Engineer: A tryptophan on a strand of the ribosomal silencing factor RsfS marks the site where this antibody Fv is designed to sit.

The target sequence is: MNTDQITAAVVEAIEDIKGQDIVVLDVSAQSSLFERMVIASADSTRQTKAIAHNVQEKLKEAGIPDQGIEGLASGEWVLLDLGSVIVHVMQPAVRQYYNLEALWSAAADQRSRRQSEA

The starting design is: VH: QVQLVQSGAEVKKPGSSVKVSCKASGGSSSSYAISWVRQAPGQGLEYLGEVIELINYTNYNKKFKGRVTITADKSTSTAYMELSSLRSEDTAVYYCARGKAFVPPDDDEREYWGQGTMVTVSS VL: DVVMTQSPLSLPVTLGQPASISCRSSQSLVSSSGTNYLNWFQQRPGQSPRRLIYKASNRESGVPDRFSGSGSGTDFTLKISRVEAEDVGVYYCMQTFYAPRTFGQGTKLEIK

Predicted structure:
Amino acid sequence: MNTDQITAAVVEAIEDIKGQDIVVLDVSAQSSLFERMVIASADSTRQTKAIAHNVQEKLKEAGIPDQGIEGLASGEWVLLDLGSVIVHVMQPAVRQYYNLEALWSAAADQRSRRQSEA
Amino acid sequence: QVQLVQSGAEVKKPGSSVKVSCKASGGSSSSYAISWVRQAPGQGLEYLGEVIELINYTNYNKKFKGRVTITADKSTSTAYMELSSLRSEDTAVYYCARGKAFVPPDDDEREYWGQGTMVTVSS
Amino acid sequence: DVVMTQSPLSLPVTLGQPASISCRSSQSLVSSSGTNYLNWFQQRPGQSPRRLIYKASNRESGVPDRFSGSGSGTDFTLKISRVEAEDVGVYYCMQTFYAPRTFGQGTKLEIK
């Protein structure tokens, strides 16, 4: 599976468990280590864990075992490393504090502005 | 038991830079946030920023943005805080702290603090 | 930045008596799920800070049960039911809901 196919499978697995506010970021211009970041939220730590487990199982069944998972014990922020795709399932308050979307989007905006000015 | 050991005291001239290290030893590996806090003599605590190496996340207090760089080296279990363009008001004890990013600790996941590093900025 | 205001700033207490420290936030720290992102720290003389209370009311492992935290939204309280000699030090509240994290000014607890 390529990165786009992995991303689509991840999004579908998140939606299966009613994951909320799903955002996909193309970070390939800013990172050499991975290409996509998928961010989603859940209403409870139990739902966060269920989403993370479903993504892990669905991708393993599709031949993409994860390379690591972090934060599963608490369920406030679960990170799943699928190689070219990094998945974050976060409680809303945690997501608001870290604001990964703005961090990566601002960097992309700065790069695009510099290129158009050249 | 996790122990955070910081580098030794430093005396610096205005306009120079300082790099303080914070090495973790003992305990199990898991996802961590390393944060840096300072305390000027007779003053309260002031947050500088944090790093989560696993995801290349950094966040700086905007008061210090541009002068503070926080990094981590997973292979040596060491975090660093570098403060540039030093001024006399940067004289303080600098602390590192380690805990899980935004999650409450379970029995094994307390927040741990280093012993502090005195940085004196003097002409 | 969120301003954290502690009261009192100096707290002389008789040994064995209760103590109470107030912390007020310039913005609400409660999430939609009801979690309050407010921590309490203790710094004994000559030592590094240590976390006592997280999420307003949860005691850190190894903290004596005479310490308790309460409050929600903008108003929070740390209580010590019976002050002991080892409780001397400075106590800080810190919010973790908005970046950057911000501390209160500190409350110096002394035995009179």

Numbering runs sequentially along each chain, not by an antibody scheme. What does the interface look like?

Analyst: All structures and effects here are computed predictions, and real binding may differ. That tryptophan is target Trp77. Heavy-chain CDR-H2 lies against it and against target Leu79, His88, Tyr98 and Leu100. On a target helix, Tyr97 hydrogen-bonds with heavy-chain Glu50 and light-chain Arg101, while Ala93 meets light-chain Tyr37 and Phe97. Light-chain Lys55 forms a salt bridge with target Glu76.

Engineer: Heavy-chain Tyr57, in CDR-H2, rests on target Tyr98 and Leu100. After Tyr57→Gln, does the antibody bind more or less avidly?

Analyst: Far less avidly, the prediction suggests. The mutant has no reliable placement on the target, so its contacts are unknown. Glutamine is polar and flexible, and probably cannot replace a ring lying on two hydrophobic helix residues.

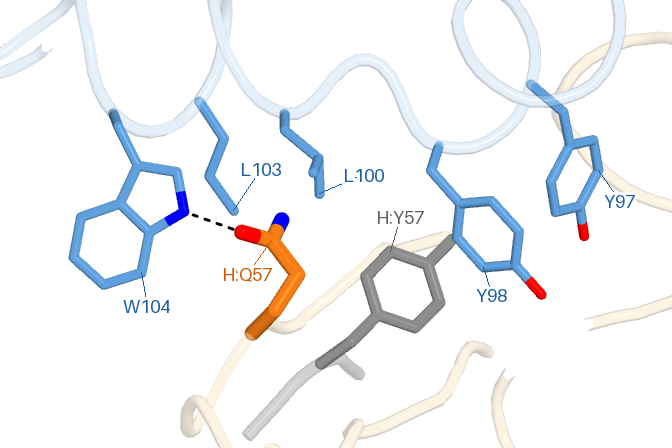
Heavy-chain Tyr57→Gln, with the old side chain gray, the new one orange, and target Tyr97, Tyr98, Leu100, Leu103 and Trp104 blue. Dashes in these pictures mark polar contacts in a single prediction; the text counts only contacts that most of the models share.

Engineer: In the same loop, heavy-chain Ile52 touches target Trp77 and Tyr98. Characterise the effect of Ile52→Ala on binding.

Analyst: Strongly unfavourable: predicted binding suffers badly. No dependable complex emerges, but cutting isoleucine back to a methyl group would plausibly leave a gap beside the two aromatic rings.

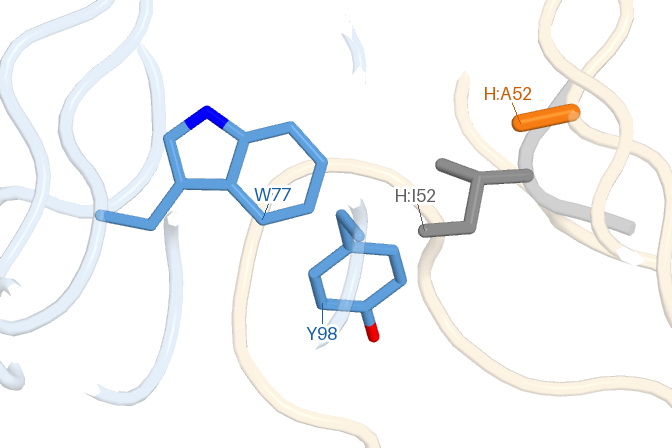
Heavy-chain Ile52→Ala beside target Trp77 and Tyr98.

Engineer: Heavy-chain Asn59, also in CDR-H2, only grazes target Tyr97. Does the antibody bind better with Asn59→Arg?

Analyst: No, it is predicted to bind far worse. Its position on the target becomes uncertain, and so faint an original contact does not explain the loss. A long, positive side chain may disturb the hydrogen bonds around target Tyr97.

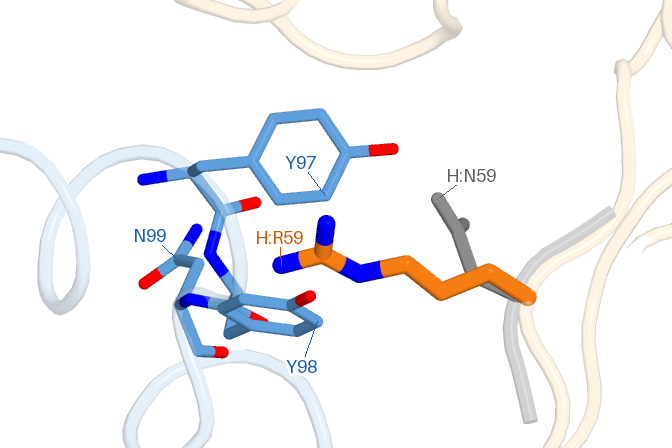
Heavy-chain Asn59→Arg, laid onto the earlier design's pose, with target Tyr97, Tyr98 and Asn99.

Engineer: Back at heavy-chain Ile52, against target Trp77 and Tyr98, does Ile52→Val reduce binding?

Analyst: Yes, it reduces predicted binding, though less than alanine does. Again there is no trustworthy structure. The order of isoleucine, valine and alanine suggests that hydrophobic reach matters here, down to a single carbon. The starting design remains the best design so far.

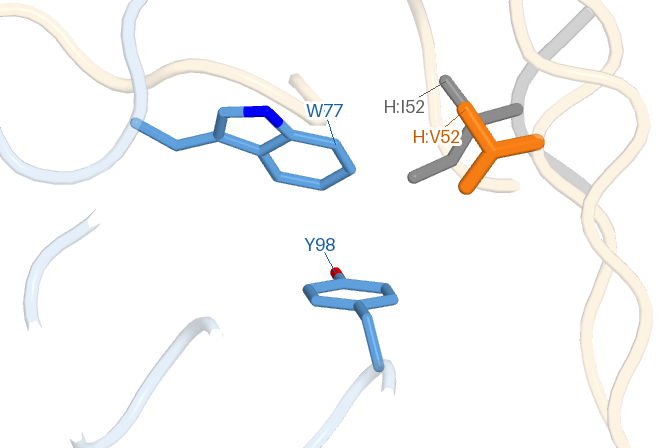
Heavy-chain Ile52→Val beside target Trp77 and Tyr98.

Engineer: Heavy-chain Pro104, in CDR-H3, makes no consistent contact with the target. Evaluate the effect of Pro104→Ser on affinity.

Analyst: Predicted affinity increases. The serine hydrogen-bonds to target Ser74, and elsewhere heavy-chain Asn56 comes against target Trp104. A small hydroxyl probably suits this target loop by offering a bond that proline's ring cannot make. The substitution is carried forward.

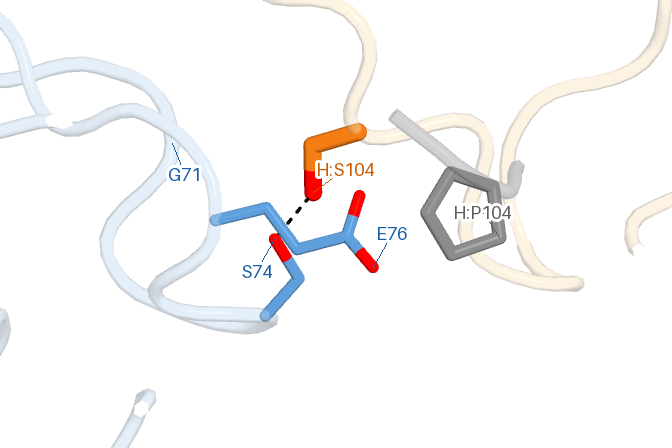
Heavy-chain Pro104→Ser, with the old binder laid onto the new pose, near target Gly71, Ser74 and Glu76.

Engineer: On that background, heavy-chain Tyr57 still lies on target Tyr98 and Leu100. Is Tyr57→Phe likely to make the antibody stickier?

Analyst: No, it is expected to be less sticky. Phenylalanine touches the same two residues, so the contacts do not account for the drop. The missing hydroxyl seems to matter, although no hydrogen bond is evident for it.

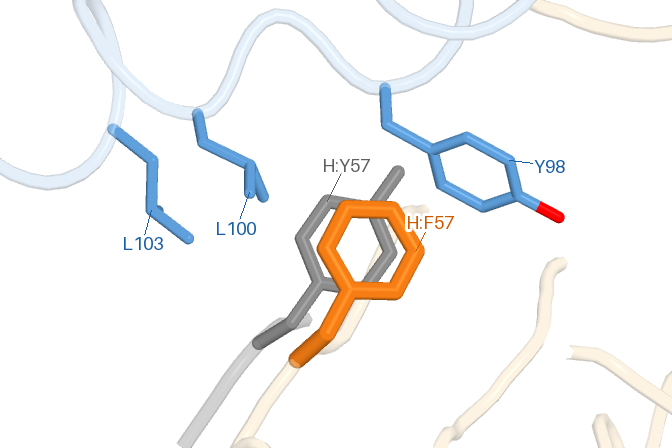
Heavy-chain Tyr57→Phe with target Tyr98, Leu100 and Leu103.

Engineer: Heavy-chain Ser31, in CDR-H1, sits against target Glu70. After Ser31→His, is binding more or less avid?

Analyst: Less avid, as modelled. Histidine keeps the contact and even adds a hydrogen bond to that glutamate. Perhaps fitting the larger ring, or stripping water from the charge, costs more than the bond returns.

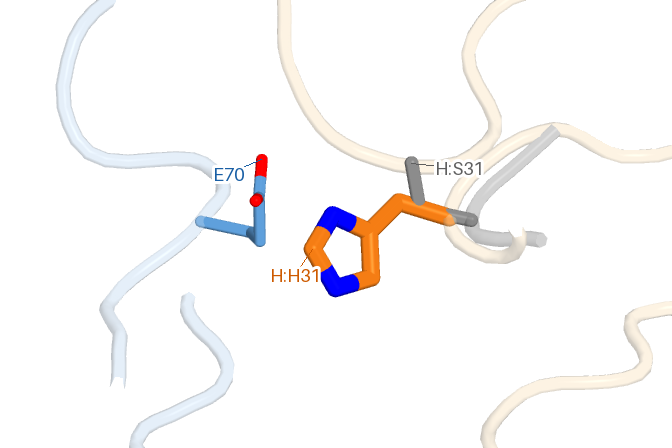
Heavy-chain Ser31→His beside target Glu70.

Engineer: Light-chain Ala99, in CDR-L3, touches target Tyr97. How would you characterise the effect of Ala99→Ile?

Analyst: Unfavourable: computed binding suffers. Isoleucine meets the same tyrosine and gains no other partner. Since that ring is already held by both antibody chains, a bulky branched neighbour may crowd it.

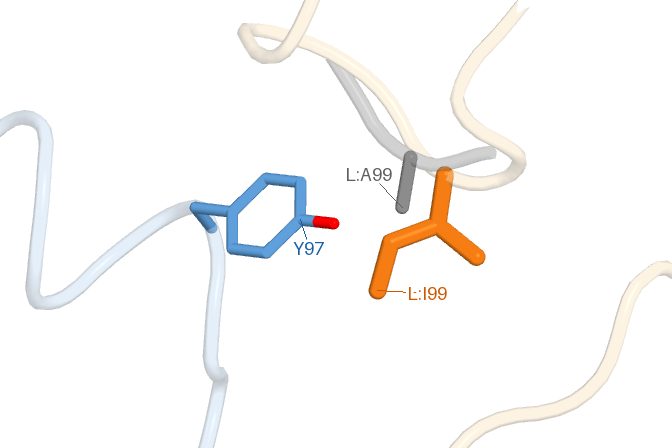
Light-chain Ala99→Ile beside target Tyr97.

Engineer: Heavy-chain Pro105, in CDR-H3, has no lasting contact with the target. Does the antibody bind better with Pro105→Asp?

Analyst: Yes, better, by prediction. The aspartate merely brushes target Ala73, too little to explain the gain. Replacing proline may let the backbone settle more comfortably along the target loop. Asp105 joins Ser104 in the heavy chain of the best design so far.

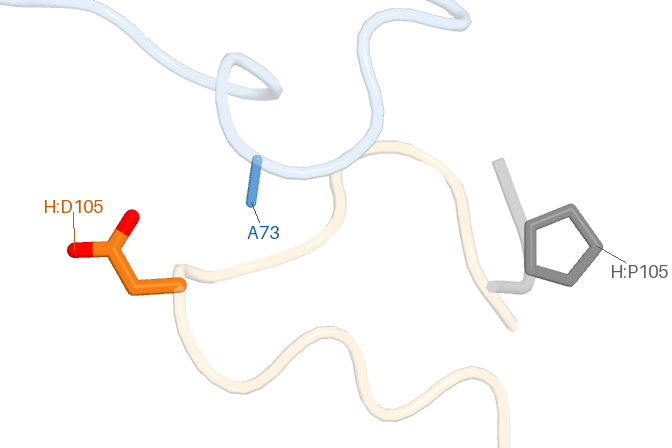
Heavy-chain Pro105→Asp, with the old binder laid onto the new pose, near target Ala73.

Engineer: Heavy-chain Tyr57 now contacts target Leu103 as well as Tyr98 and Leu100. Does Tyr57→Met reduce binding?

Analyst: Yes, modelled binding falls. Methionine keeps those partners and adds target Trp77, but the antibody shifts. Heavy-chain Glu50 moves its hydrogen bond from target Tyr97 to Tyr98, and heavy-chain Phe102 leaves target Glu70 and Leu79 for Val94. Taken with glutamine and phenylalanine, this suggests that the position needs both tyrosine's flat ring and its hydroxyl.

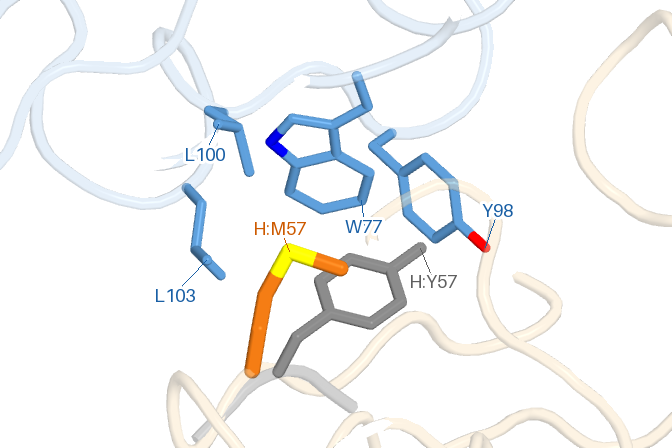
Heavy-chain Tyr57→Met with target Trp77, Tyr98, Leu100 and Leu103.

Engineer: Light-chain Tyr98, in CDR-L3, skims target Gln96 and Tyr97. Evaluate the effect of light-chain Tyr98→Leu on affinity.

Analyst: There is no discernible effect on predicted affinity. Leucine settles against target Gln96, but this position appears peripheral enough for either side chain to serve. The tyrosine stays.

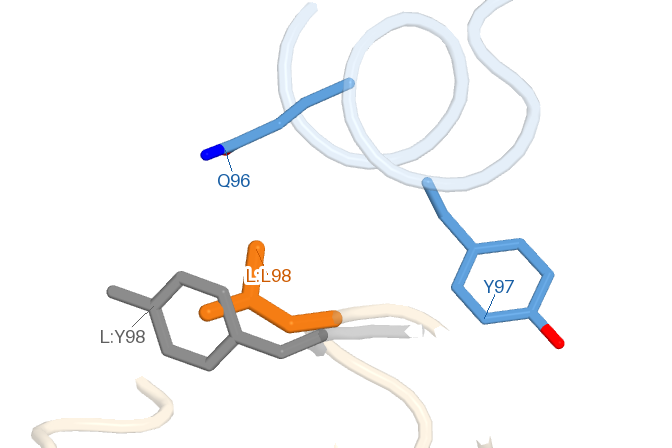
Light-chain Tyr98→Leu beside target Gln96 and Tyr97.

Engineer: Heavy-chain Phe102, in CDR-H3, lies across target strand residues Glu70, Trp77 and Leu79. Is Phe102→Trp likely to make the antibody stickier?

Analyst: No, likely less sticky, according to the prediction. Tryptophan has the same partners, so the contacts give no clear cause. Its larger ring system may be harder to accommodate while reaching nothing new.

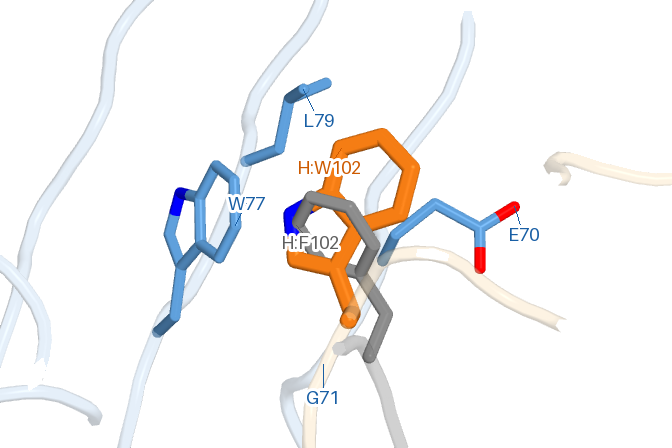
Heavy-chain Phe102→Trp with target Glu70, Gly71, Trp77 and Leu79.

Engineer: Heavy-chain Val103 is in only glancing contact with the target loop from Gly71 to Ser74. After Val103→Ile, does the antibody bind more or less avidly?

Analyst: Apparently neither; predicted binding looks unchanged. Isoleucine lies on target Glu70, Trp77 and Leu79, and its backbone hydrogen-bonds to that of target Gly71. Meanwhile heavy-chain Phe102 gives up target Glu70 and Leu79 for Glu76, Val94 and Tyr98. One residue seems to take over its neighbour's place, with gains and losses cancelling. Valine is retained.

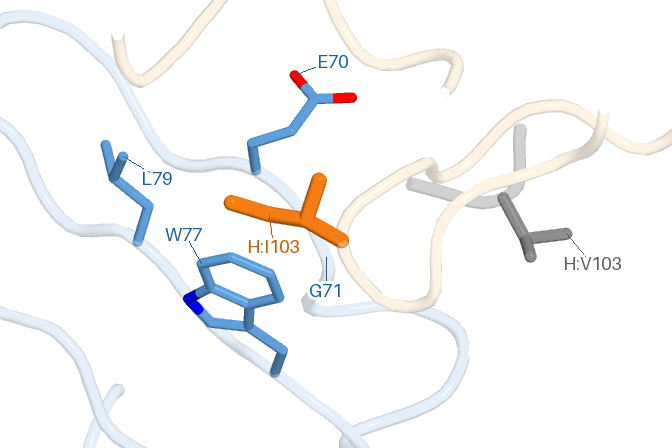
Heavy-chain Val103→Ile, with the old binder laid onto the new pose, near target Glu70, Gly71, Trp77 and Leu79.

Engineer: So heavy-chain Phe102 remains on target Glu70, Trp77 and Leu79. Characterise the effect of Phe102→Pro.

Analyst: Strongly favourable: predicted binding improves greatly. Proline nestles against target Trp77, Val94 and Tyr98. Heavy-chain Val103 now touches target Trp77 and makes a backbone-to-backbone hydrogen bond with target Gly71. There are possible costs, as heavy-chain Ile52 loses target Trp77 and heavy-chain Asp105 approaches the like charge of target Glu70.

The compact ring probably fits between strand and helix while holding CDR-H3 in a shape that lets its neighbours engage. This mutant becomes the best design so far.

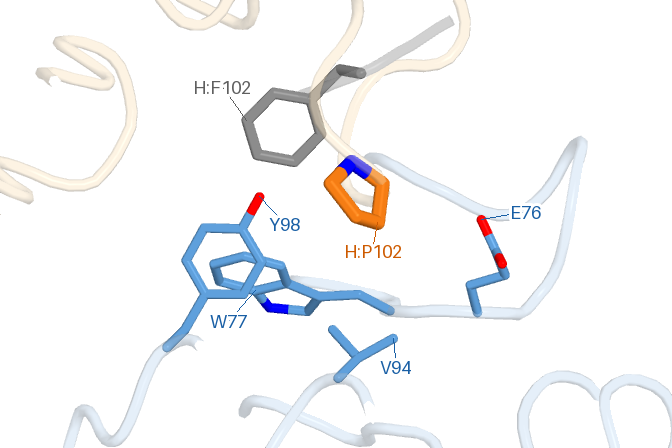
Heavy-chain Phe102→Pro, with the old binder laid onto the new pose, near target Glu76, Trp77, Val94 and Tyr98.

Engineer: Heavy-chain Asp105 now touches target Gly71 and the similarly negative Glu70, and hydrogen-bonds to the backbone of target Gly71, Leu72 and Ala73. Does the antibody bind better with Asp105→Leu?

Analyst: No, far worse in the prediction. Leucine keeps only the contact with target Glu70, and a new hydrogen bond from the heavy-chain Pro102 backbone to target Ser74 does not compensate. A carboxylate can gather backbone NH groups along a loop, which leucine cannot do. Those bonds apparently outweigh the charge repulsion.

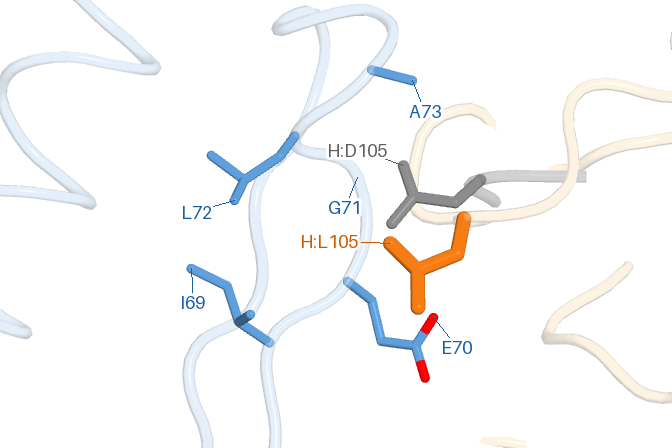
Heavy-chain Asp105→Leu with target Ile69, Glu70, Gly71, Leu72 and Ala73.

Engineer: Heavy-chain Val103 has its backbone bond to target Gly71 and rests on target Trp77. Does Val103→Leu reduce binding?

Analyst: No, computed binding holds. Leucine keeps both interactions and reaches target Glu70, against which heavy-chain Asp105 no longer rests. Heavy-chain Ile52 regains target Trp77, and the heavy-chain Pro102 backbone bonds to target Ser74. Valine, isoleucine and leucine may be interchangeable because each can supply the backbone bond and a hydrophobic contact. Valine stays.

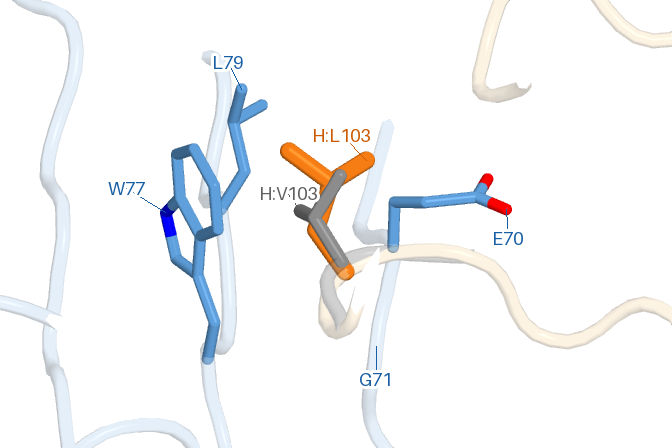
Heavy-chain Val103→Leu with target Glu70, Gly71, Trp77 and Leu79.

Engineer: Light-chain Thr96, in CDR-L3, hardly reaches target Tyr97. Evaluate the effect of Thr96→Tyr on affinity.

Analyst: Expected affinity is about the same. The tyrosine makes equally faint contact, so its extra bulk presumably adds little to the interface. The substitution is not kept.

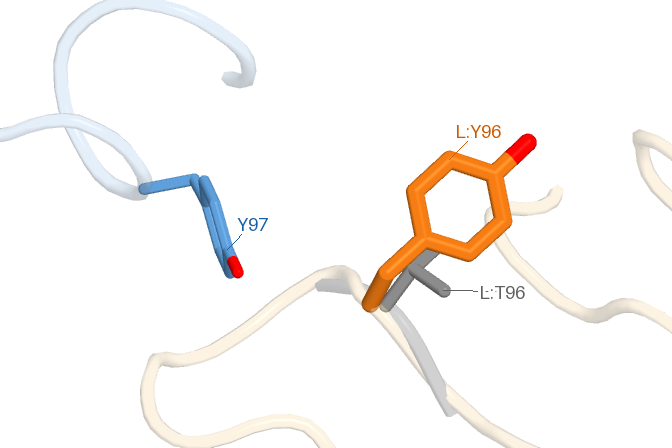
Light-chain Thr96→Tyr beside target Tyr97.

Engineer: Which design ranks highest overall?

Analyst: The one with heavy-chain Phe102→Pro + Pro104→Ser + Pro105→Asp, all in CDR-H3. It is predicted to bind far better than the starting design, and its interface is modelled with confidence.

Its sequence is: VH: QVQLVQSGAEVKKPGSSVKVSCKASGGSSSSYAISWVRQAPGQGLEYLGEVIELINYTNYNKKFKGRVTITADKSTSTAYMELSSLRSEDTAVYYCARGKAPVSDDDDEREYWGQGTMVTVSS VL: DVVMTQSPLSLPVTLGQPASISCRSSQSLVSSSGTNYLNWFQQRPGQSPRRLIYKASNRESGVPDRFSGSGSGTDFTLKISRVEAEDVGVYYCMQTFYAPRTFGQGTKLEIK

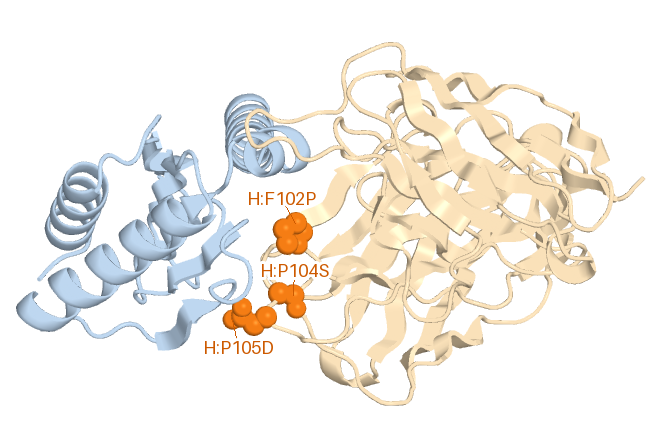
The whole final complex, with the target pale blue, the binder pale orange and the side chains that differ from the start as orange spheres.

Engineer: What does this target want from a binder?

Analyst: The predictions favour closely fitted hydrophobic cover for target Trp77 and the adjacent helical surface. Heavy-chain Pro102 supplies a compact ring against target Trp77, Val94 and Tyr98. Heavy-chain position 52 does best with isoleucine's full length, and position 57 with tyrosine over target Tyr98, Leu100 and Leu103.

Along the target loop from Gly71 to Ser74, they favour hydrogen bonding. Heavy-chain Asp105 holds the loop's backbone despite the nearby negative charge, and heavy-chain position 103 adds a backbone bond with valine or a similar aliphatic residue. Serine is preferred to proline at heavy-chain 104, though its bond to target Ser74 is not among the final contacts.

Heavy-chain Glu50 and light-chain Arg101 still hold target Tyr97, and light-chain Lys55 still pairs with target Glu76, although no mutant tests those antibody residues directly.

The predictions argue against shrinking heavy-chain Ile52, replacing heavy-chain Tyr57, putting a large aromatic at heavy-chain 102 or trading heavy-chain Asp105 for a hydrophobe. They also disfavour the bulkier residues tried at heavy-chain 31 and 59 and light-chain 99. An added contact alone does not ensure better predicted binding here; fit and loop shape appear to matter more.